Interviewer: The target is a CMP/dCMP-type deaminase domain-containing protein from Actinomycetes.

Target sequence: MSDLDVRPDWDTYFIGIATAVAARGDCCRCRVGAVVVGPDRRIVSTGYNGSYPGGPSCSAGECPRCLSKVPSGTSYEYCVETHAEANALLYADWASCQGSTIYITRSACKDCLKLIKSAGVHRIVYQDHGGVDALQLRSVG

Starting minibinder: MSREERIKERARQIFMNMWKELRENAGNPEAAKEIMESMKSFMRMVFRQLGMPPLPGFSLFSFFRFLQ

Predicted structure:
């Protein structure tokens, strides 16, 4: 049969892993997962949305943004939790992040895009409108 | 190294790249402004990760020194 040897491509594979990571997300409004993968296809780091250890918890009702019920994607200045991509990058080995791809179960906001680029990541793969898109961050040079 | 020291080291590396980008865009006021706002947003996120209160008026130069 034609589908006996079907394996997901690398991007589908790692988005699937990021989805599993997202299950730990600590936000009553959404759960996001991120996976940083080196040029050799090895996982460098993972992260899900949540506060630092011992910090305020969205699922415990300690996040003013979630309590205020503002529209999704707005008013992030009231949020006590760190985005999945930031958590993945702040705990990742620096050298291993250079030239990497980050897989995210949601599109990154403008601040996160700059963070990702500044961390040495060259490519973003993310879910958008039920699909998977990619964005190259390396400048032409 | 402690958790806090590891976070500061990663933040230093990321922030130095943001600083480099700011220098490379010094001749473009709109781009420079956008980069500086992202650097301020990053600074706030790092302080949050360290469990530190917001520091109104804390400059990017002070943050540079803090990360050293």
């Amino acid at each position: 049969m034609s589908d006996l040897d079907v394996r997901p491509d690398w991007d589908t594979y790692f988005i699937g892993i990021a989805t599993a990571v997202a299950a730990r997300g600590d936000c009553c409004r959404c759960r996001v997962g991120a996976v940083v993968v080196g040029p050799d296809r090895r996982i460098v780091s993972t992260g899900y949305n949540g506060s630092y250890p011992g910090g305020p918890s969205c699922s415990a009702g300690e996040c003013p943004r979630c309590l205020s019920k503002v529209p999704s994607g707005t008013s992030y200045e009231y949020c006590v939790e760190t985005h999945a991509e930031a958590n993945a990058l702040l705990y990742a080995d620096w050298a291993s992040c250079q030239g990497s791809t980050i897989y995210i179960t949601r599109s990154a906001c403008k601040d996160c895009l700059k963070l990702i680029k500044s961390a040495g990541v060259h490519r973003i793969v993310y879910q958008d409108h039920g699909g998977v898109d990619a964005l190259q961050l390396r400048s032409v040079g | 190294m402690s958790r806090e020291e590891r976070i500061k080291e990663r933040a230093r590396q990321i922030f130095m790249n943001m600083w480099k980008e700011l220098r490379e865009n010094a001749g473009n006021p709109e781009a420079a402004k956008e980069i500086m706002e992202s650097m301020k947003s990053f600074m706030r996120m790092v302080f949050r990760q360290l469990g530190m209160p917001p520091l109104p008026g804390f400059s990017l130069f002070s943050f540079f020194r803090f990360l050293q």

Designer: Every structure and binding outcome here is a computational prediction, not an assay result.

Interviewer: Is R48A in the binder harmful or helpful?

Designer: Neither, the predictions suggest. In helix 2, R48 only grazes the target's Y52 and C79 to E81, and alanine grazes Y52 and T82. The long side chain seems dispensable, but the starting sequence remains the working design.

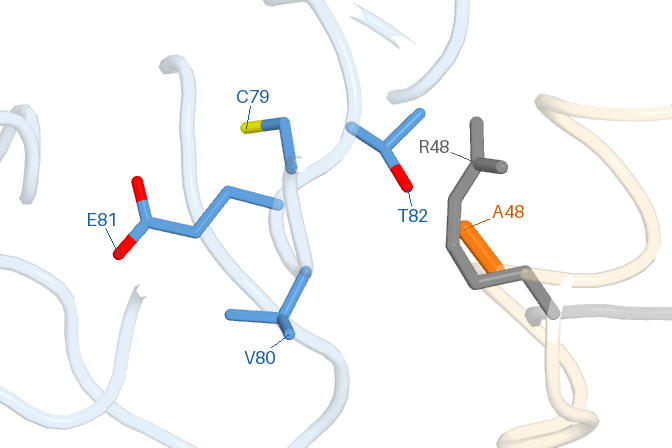
R48A near target C79 to T82, with the old side chain gray, the new one orange and target residues blue. Each close-up shows one of several predicted models, with close polar atoms joined by dashes; the text goes by what most predictions agree on, which may be fewer bonds.

Interviewer: Is the Q13E variant expected to bind less well?

Designer: Yes, weaker binding is predicted, so we drop it. Both side chains rest against the target's W94 from helix 1, but the binder's Q49 loses its hydrogen bond to target Y91. A negative charge may sit poorly beside the tryptophan ring.

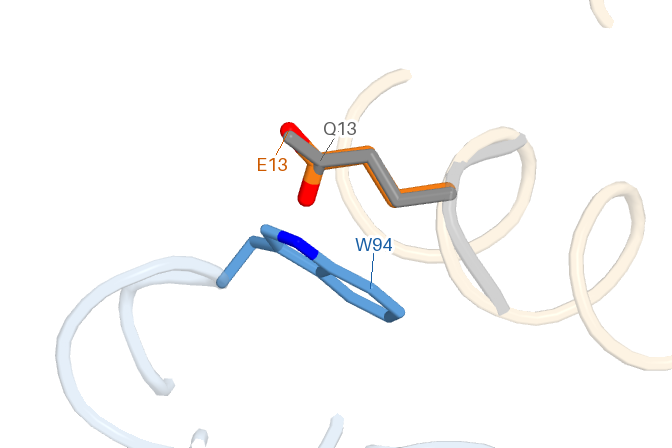
Q13E beside target W94.

Interviewer: Will M18I let the binder engage the target more strongly in the predictions?

Designer: No, far less strongly by prediction. M18, in helix 1, lies against the target's S118, and with isoleucine no reliable complex emerges. The fit may need methionine's flexible, unbranched chain, so it stays.

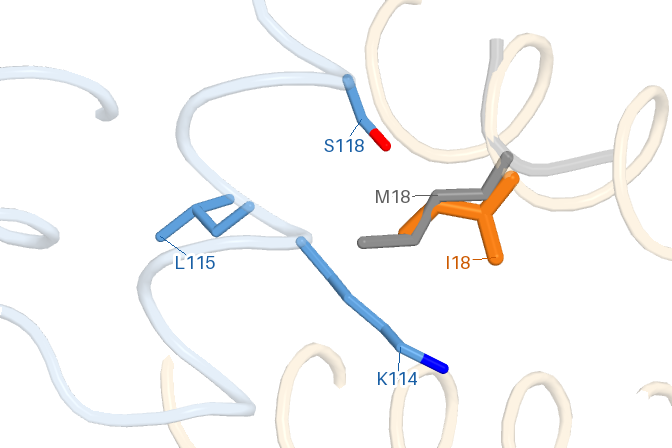
M18I with target K114, L115 and S118.

Interviewer: Is pairing R48A with Q49V harmful or helpful?

Designer: Helpful, according to the predictions, and this becomes the working design. In helix 2, Q49 hydrogen-bonds to the target's T82, N87 and Y91. Valine gives up those bonds and nestles against T82, L90 and Y91. Since R48A alone changes little, the gain probably comes from valine, whose nonpolar surface suits the leucine and aromatic ring.

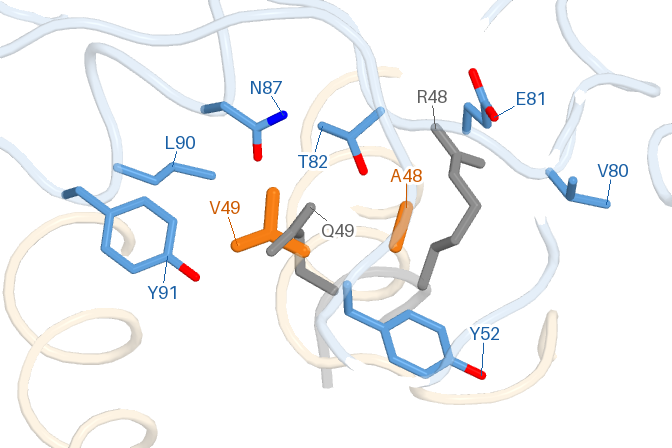
Q49V and R48A near target Y52, T82, N87, L90 and Y91.

Interviewer: Would one expect E24Q to weaken binding?

Designer: No, comparable binding is expected. Neither residue keeps steady contact with the target from this helix 1 position, so the charge seems to matter little. We keep E24.

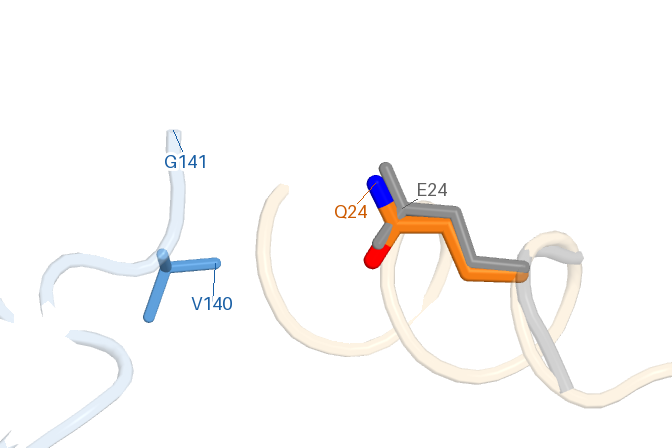
E24Q with target V140 and G141.

Interviewer: Will A11D with F42W give a firmer predicted hold?

Designer: No, a much weaker one is predicted, with no dependable placement, and both are dropped. A11 in helix 1 brushes the target's L90, while F42 in helix 2 presses against L90 and L115. Aspartate could bury a charge, or tryptophan could crowd the leucines, but this variant cannot separate the two.

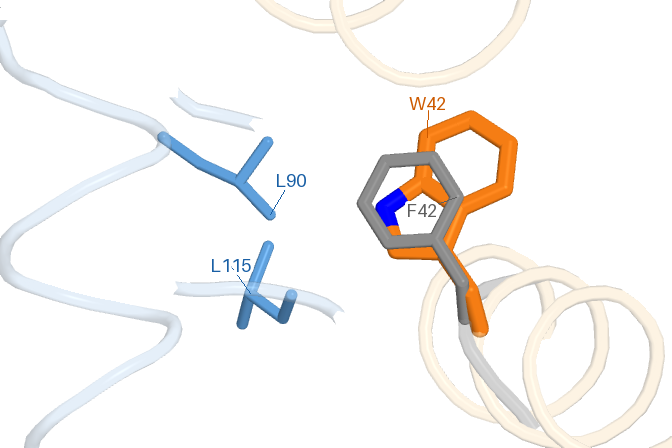
F42W near target L90 and L115, with the variant overlaid on the earlier design's pose.

Interviewer: Does V46N hurt or help?

Designer: It is predicted to hurt badly, leaving the binding arrangement uncertain. V46, in helix 2, makes hydrophobic contact with the target's L90. Asparagine's amide would find no hydrogen-bond partner in a leucine side chain, which may explain the loss. Valine stays.

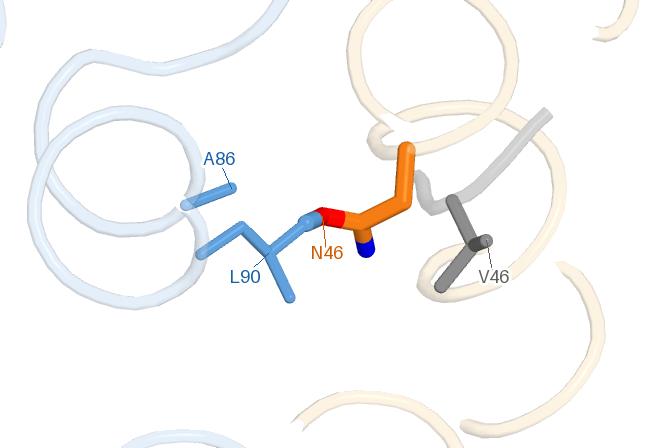
V46N with target A86 and L90.

Interviewer: Would one anticipate poorer predicted binding from M18L with K20E?

Designer: Yes, far poorer binding is predicted, and neither is kept. In the working design, M18 touches the target's K114 and S118, whereas leucine retains only S118. Further along helix 1, the charge reversal removes K20's faint contact with target V140. The result echoes M18I, although K20E could contribute.

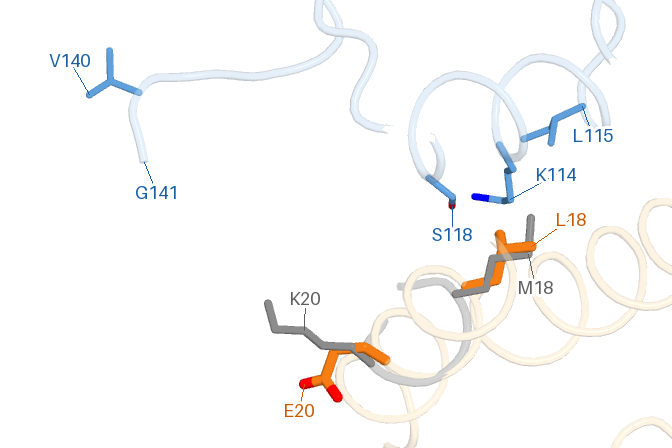
M18L and K20E with target K114, L115, S118, V140 and G141.

Interviewer: Will Q13N make the modelled binder engage more strongly?

Designer: Yes, more strongly in the predictions, and it joins the working design. Asparagine still lies against the target's W94, while the binder's R10 gains contact with target L90 and loses a hydrogen bond to Y91's backbone. These shifts don't clearly explain the gain, though a shorter, neutral amide may fit the ring better.

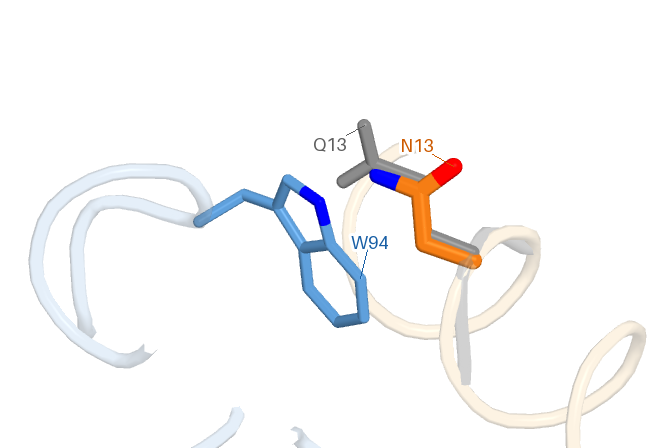
Q13N beside target W94.

Interviewer: Is I14M harmful or helpful?

Designer: Very harmful, computationally, so isoleucine stays. From helix 1, both residues touch the target's W94, L115, S118 and A119, so the contacts don't explain it. Perhaps compact, branched isoleucine fills this largely hydrophobic site more snugly.

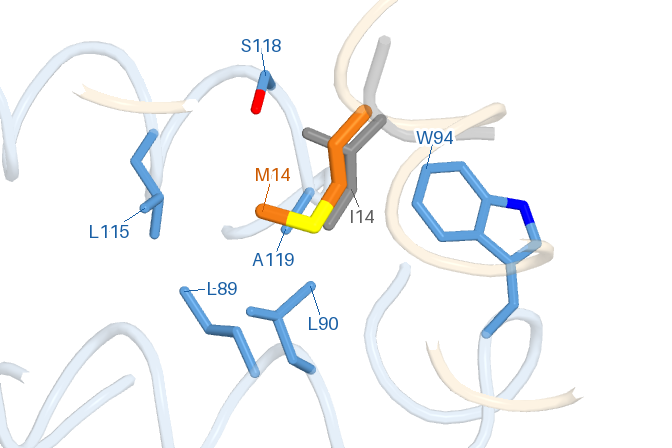
I14M among target L89, L90, W94, L115, S118 and A119.

Interviewer: Is the variant with R10K and S38N predicted to bind less well?

Designer: Yes, much weaker binding is expected, and the complex becomes uncertain. R10, in helix 1, hydrogen-bonds to the target backbone at L90 and A92. S38, in helix 2, bonds to target D111 and touches K114. Lysine may not reproduce arginine's bonding geometry, or asparagine may be too large. Either could be responsible, and we keep neither.

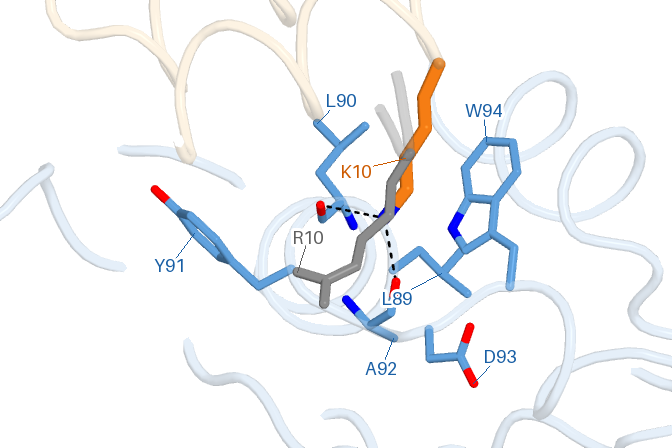
R10K beside target L89 to W94.

Interviewer: Will R3I with S38R strengthen the computed interaction?

Designer: No, it is predicted to be far weaker, with no trustworthy docking, so both are discarded. R3, early in helix 1, leans on the target's Y91 and hydrogen-bonds to it, a bond isoleucine's side chain cannot make. Arginine at 38 might pair with target D111, but it also brings bulk and positive charge beside K114. The individual effects remain unresolved.

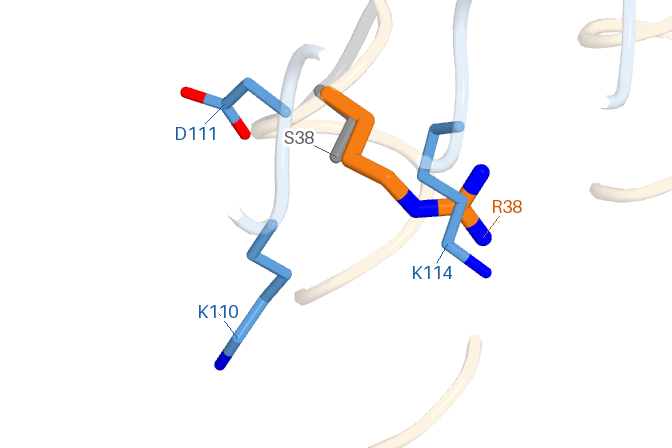
S38R near target K110, D111 and K114, with the variant overlaid on the earlier design's pose.

Interviewer: Does A48S harm or help?

Designer: Neither, going by the predictions. Serine turns a glancing contact with the target's T82 into a hydrogen bond, but at the interface's edge that may merely substitute for a bond to water. The working design keeps alanine.

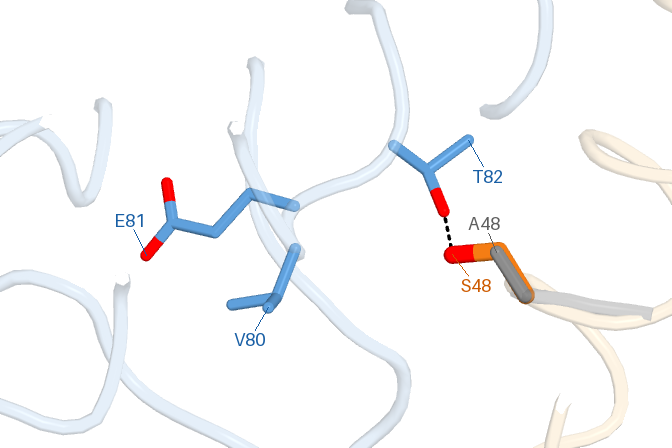
A48S near target V80, E81 and T82.

Interviewer: Is weaker binding expected from N17Y?

Designer: Yes, far weaker binding is predicted, without a credible bound arrangement. N17, in helix 1, sits against the target's S118 and hydrogen-bonds to its backbone. Tyrosine is probably too bulky to preserve that close approach, so asparagine remains.

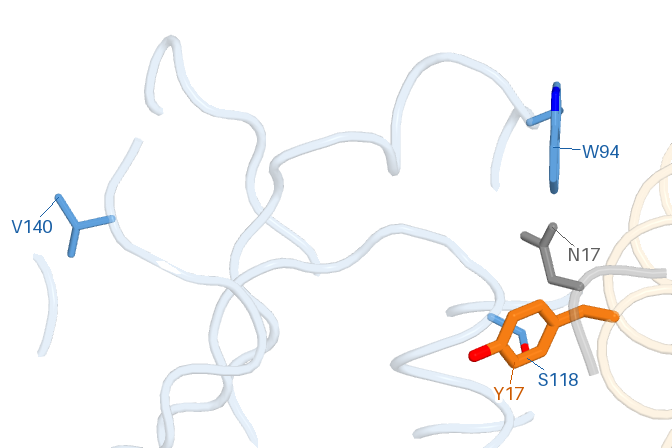
N17Y with target W94, S118 and V140.

Interviewer: Will R10Q let the binder engage more strongly in the modelled complex?

Designer: Yes, stronger engagement is predicted, and we carry it forward. Arginine bonds to the target backbone at L90 and A92. Glutamine bonds to it at L89, A92 and W94, and rests against L90 and W94. Its amide can both donate and accept hydrogen bonds, which plausibly suits this stretch of backbone.

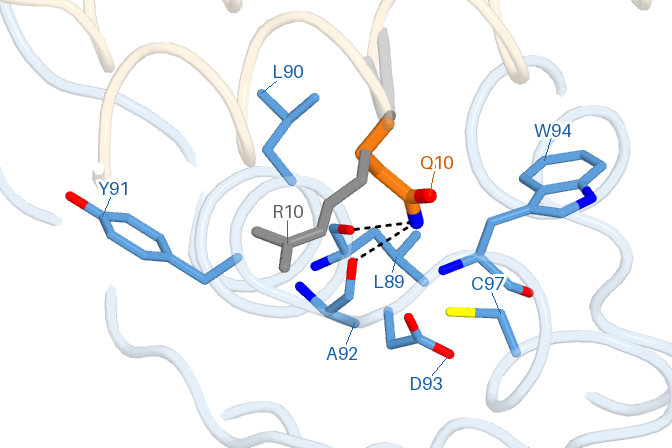
R10Q with target L89 to W94 and C97.

Interviewer: Is Q10E with R44V harmful or helpful?

Designer: Severely harmful, the predictions say, and no convincing complex forms. Glutamate lacks the donor group that Q10 offers the target's backbone carbonyls. In helix 2, valine removes the long, positive side chain lying against target E77. Either loss could matter, and both replacements are dropped.

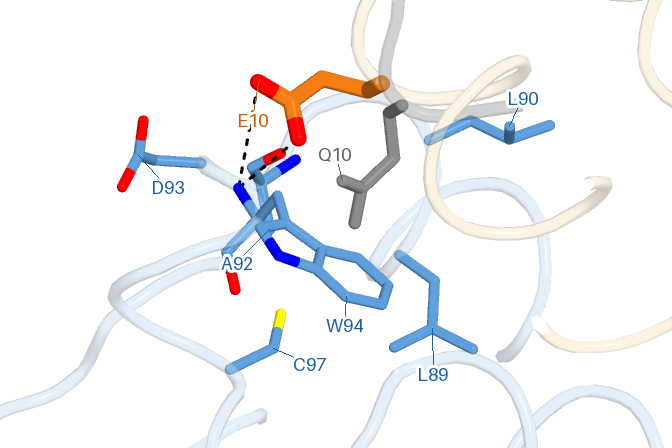
Q10E with target L89, L90, A92, D93, W94 and C97.

Interviewer: Which design comes out best overall?

Designer: The one carrying R10Q, Q13N, R48A and Q49V. It is predicted to bind far better than the start, with a confidently modelled interface.

Final sequence: MSREERIKEQARNIFMNMWKELRENAGNPEAAKEIMESMKSFMRMVFAVLGMPPLPGFSLFSFFRFLQ

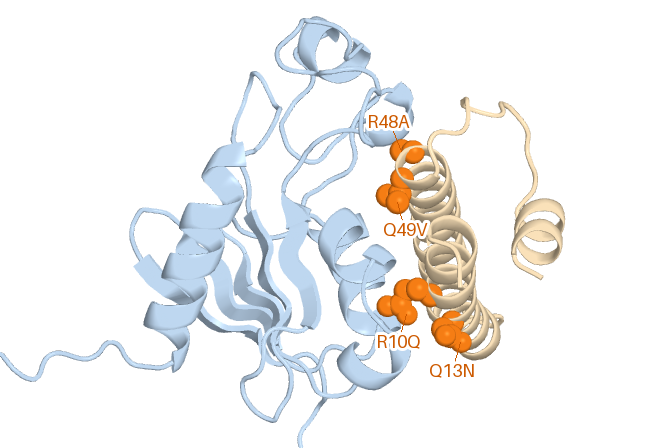
The final complex, with the target pale blue, the binder pale orange and side chains that differ from the start as orange spheres.

Interviewer: What does this target want from a binder?

Designer: The predictions favor a closely fitted hydrophobic center. That means isoleucine at binder position 14 against the target's W94, L115 and A119, methionine at 18 by K114 and S118, and valines at 46 and 49 against L90. The binder's I7 and F42 also cover L90.

Around that center, they favor neutral amides: glutamine at 10 for the target backbone from L89 to W94, asparagine at 13 beside W94, and asparagine at 17 for the backbone of S118. The final model also pairs binder R3 with target Y91, E21 with K114, S38 and S41 with D111, and R44 with E77, though none of those binder residues is tested alone. Positions 24 and 48 tolerate the replacements tried.

The predictions argue against negative charge at 13, a polar amide at 46, a bulky ring at 17, and even conservative hydrophobic swaps at 14 and 18.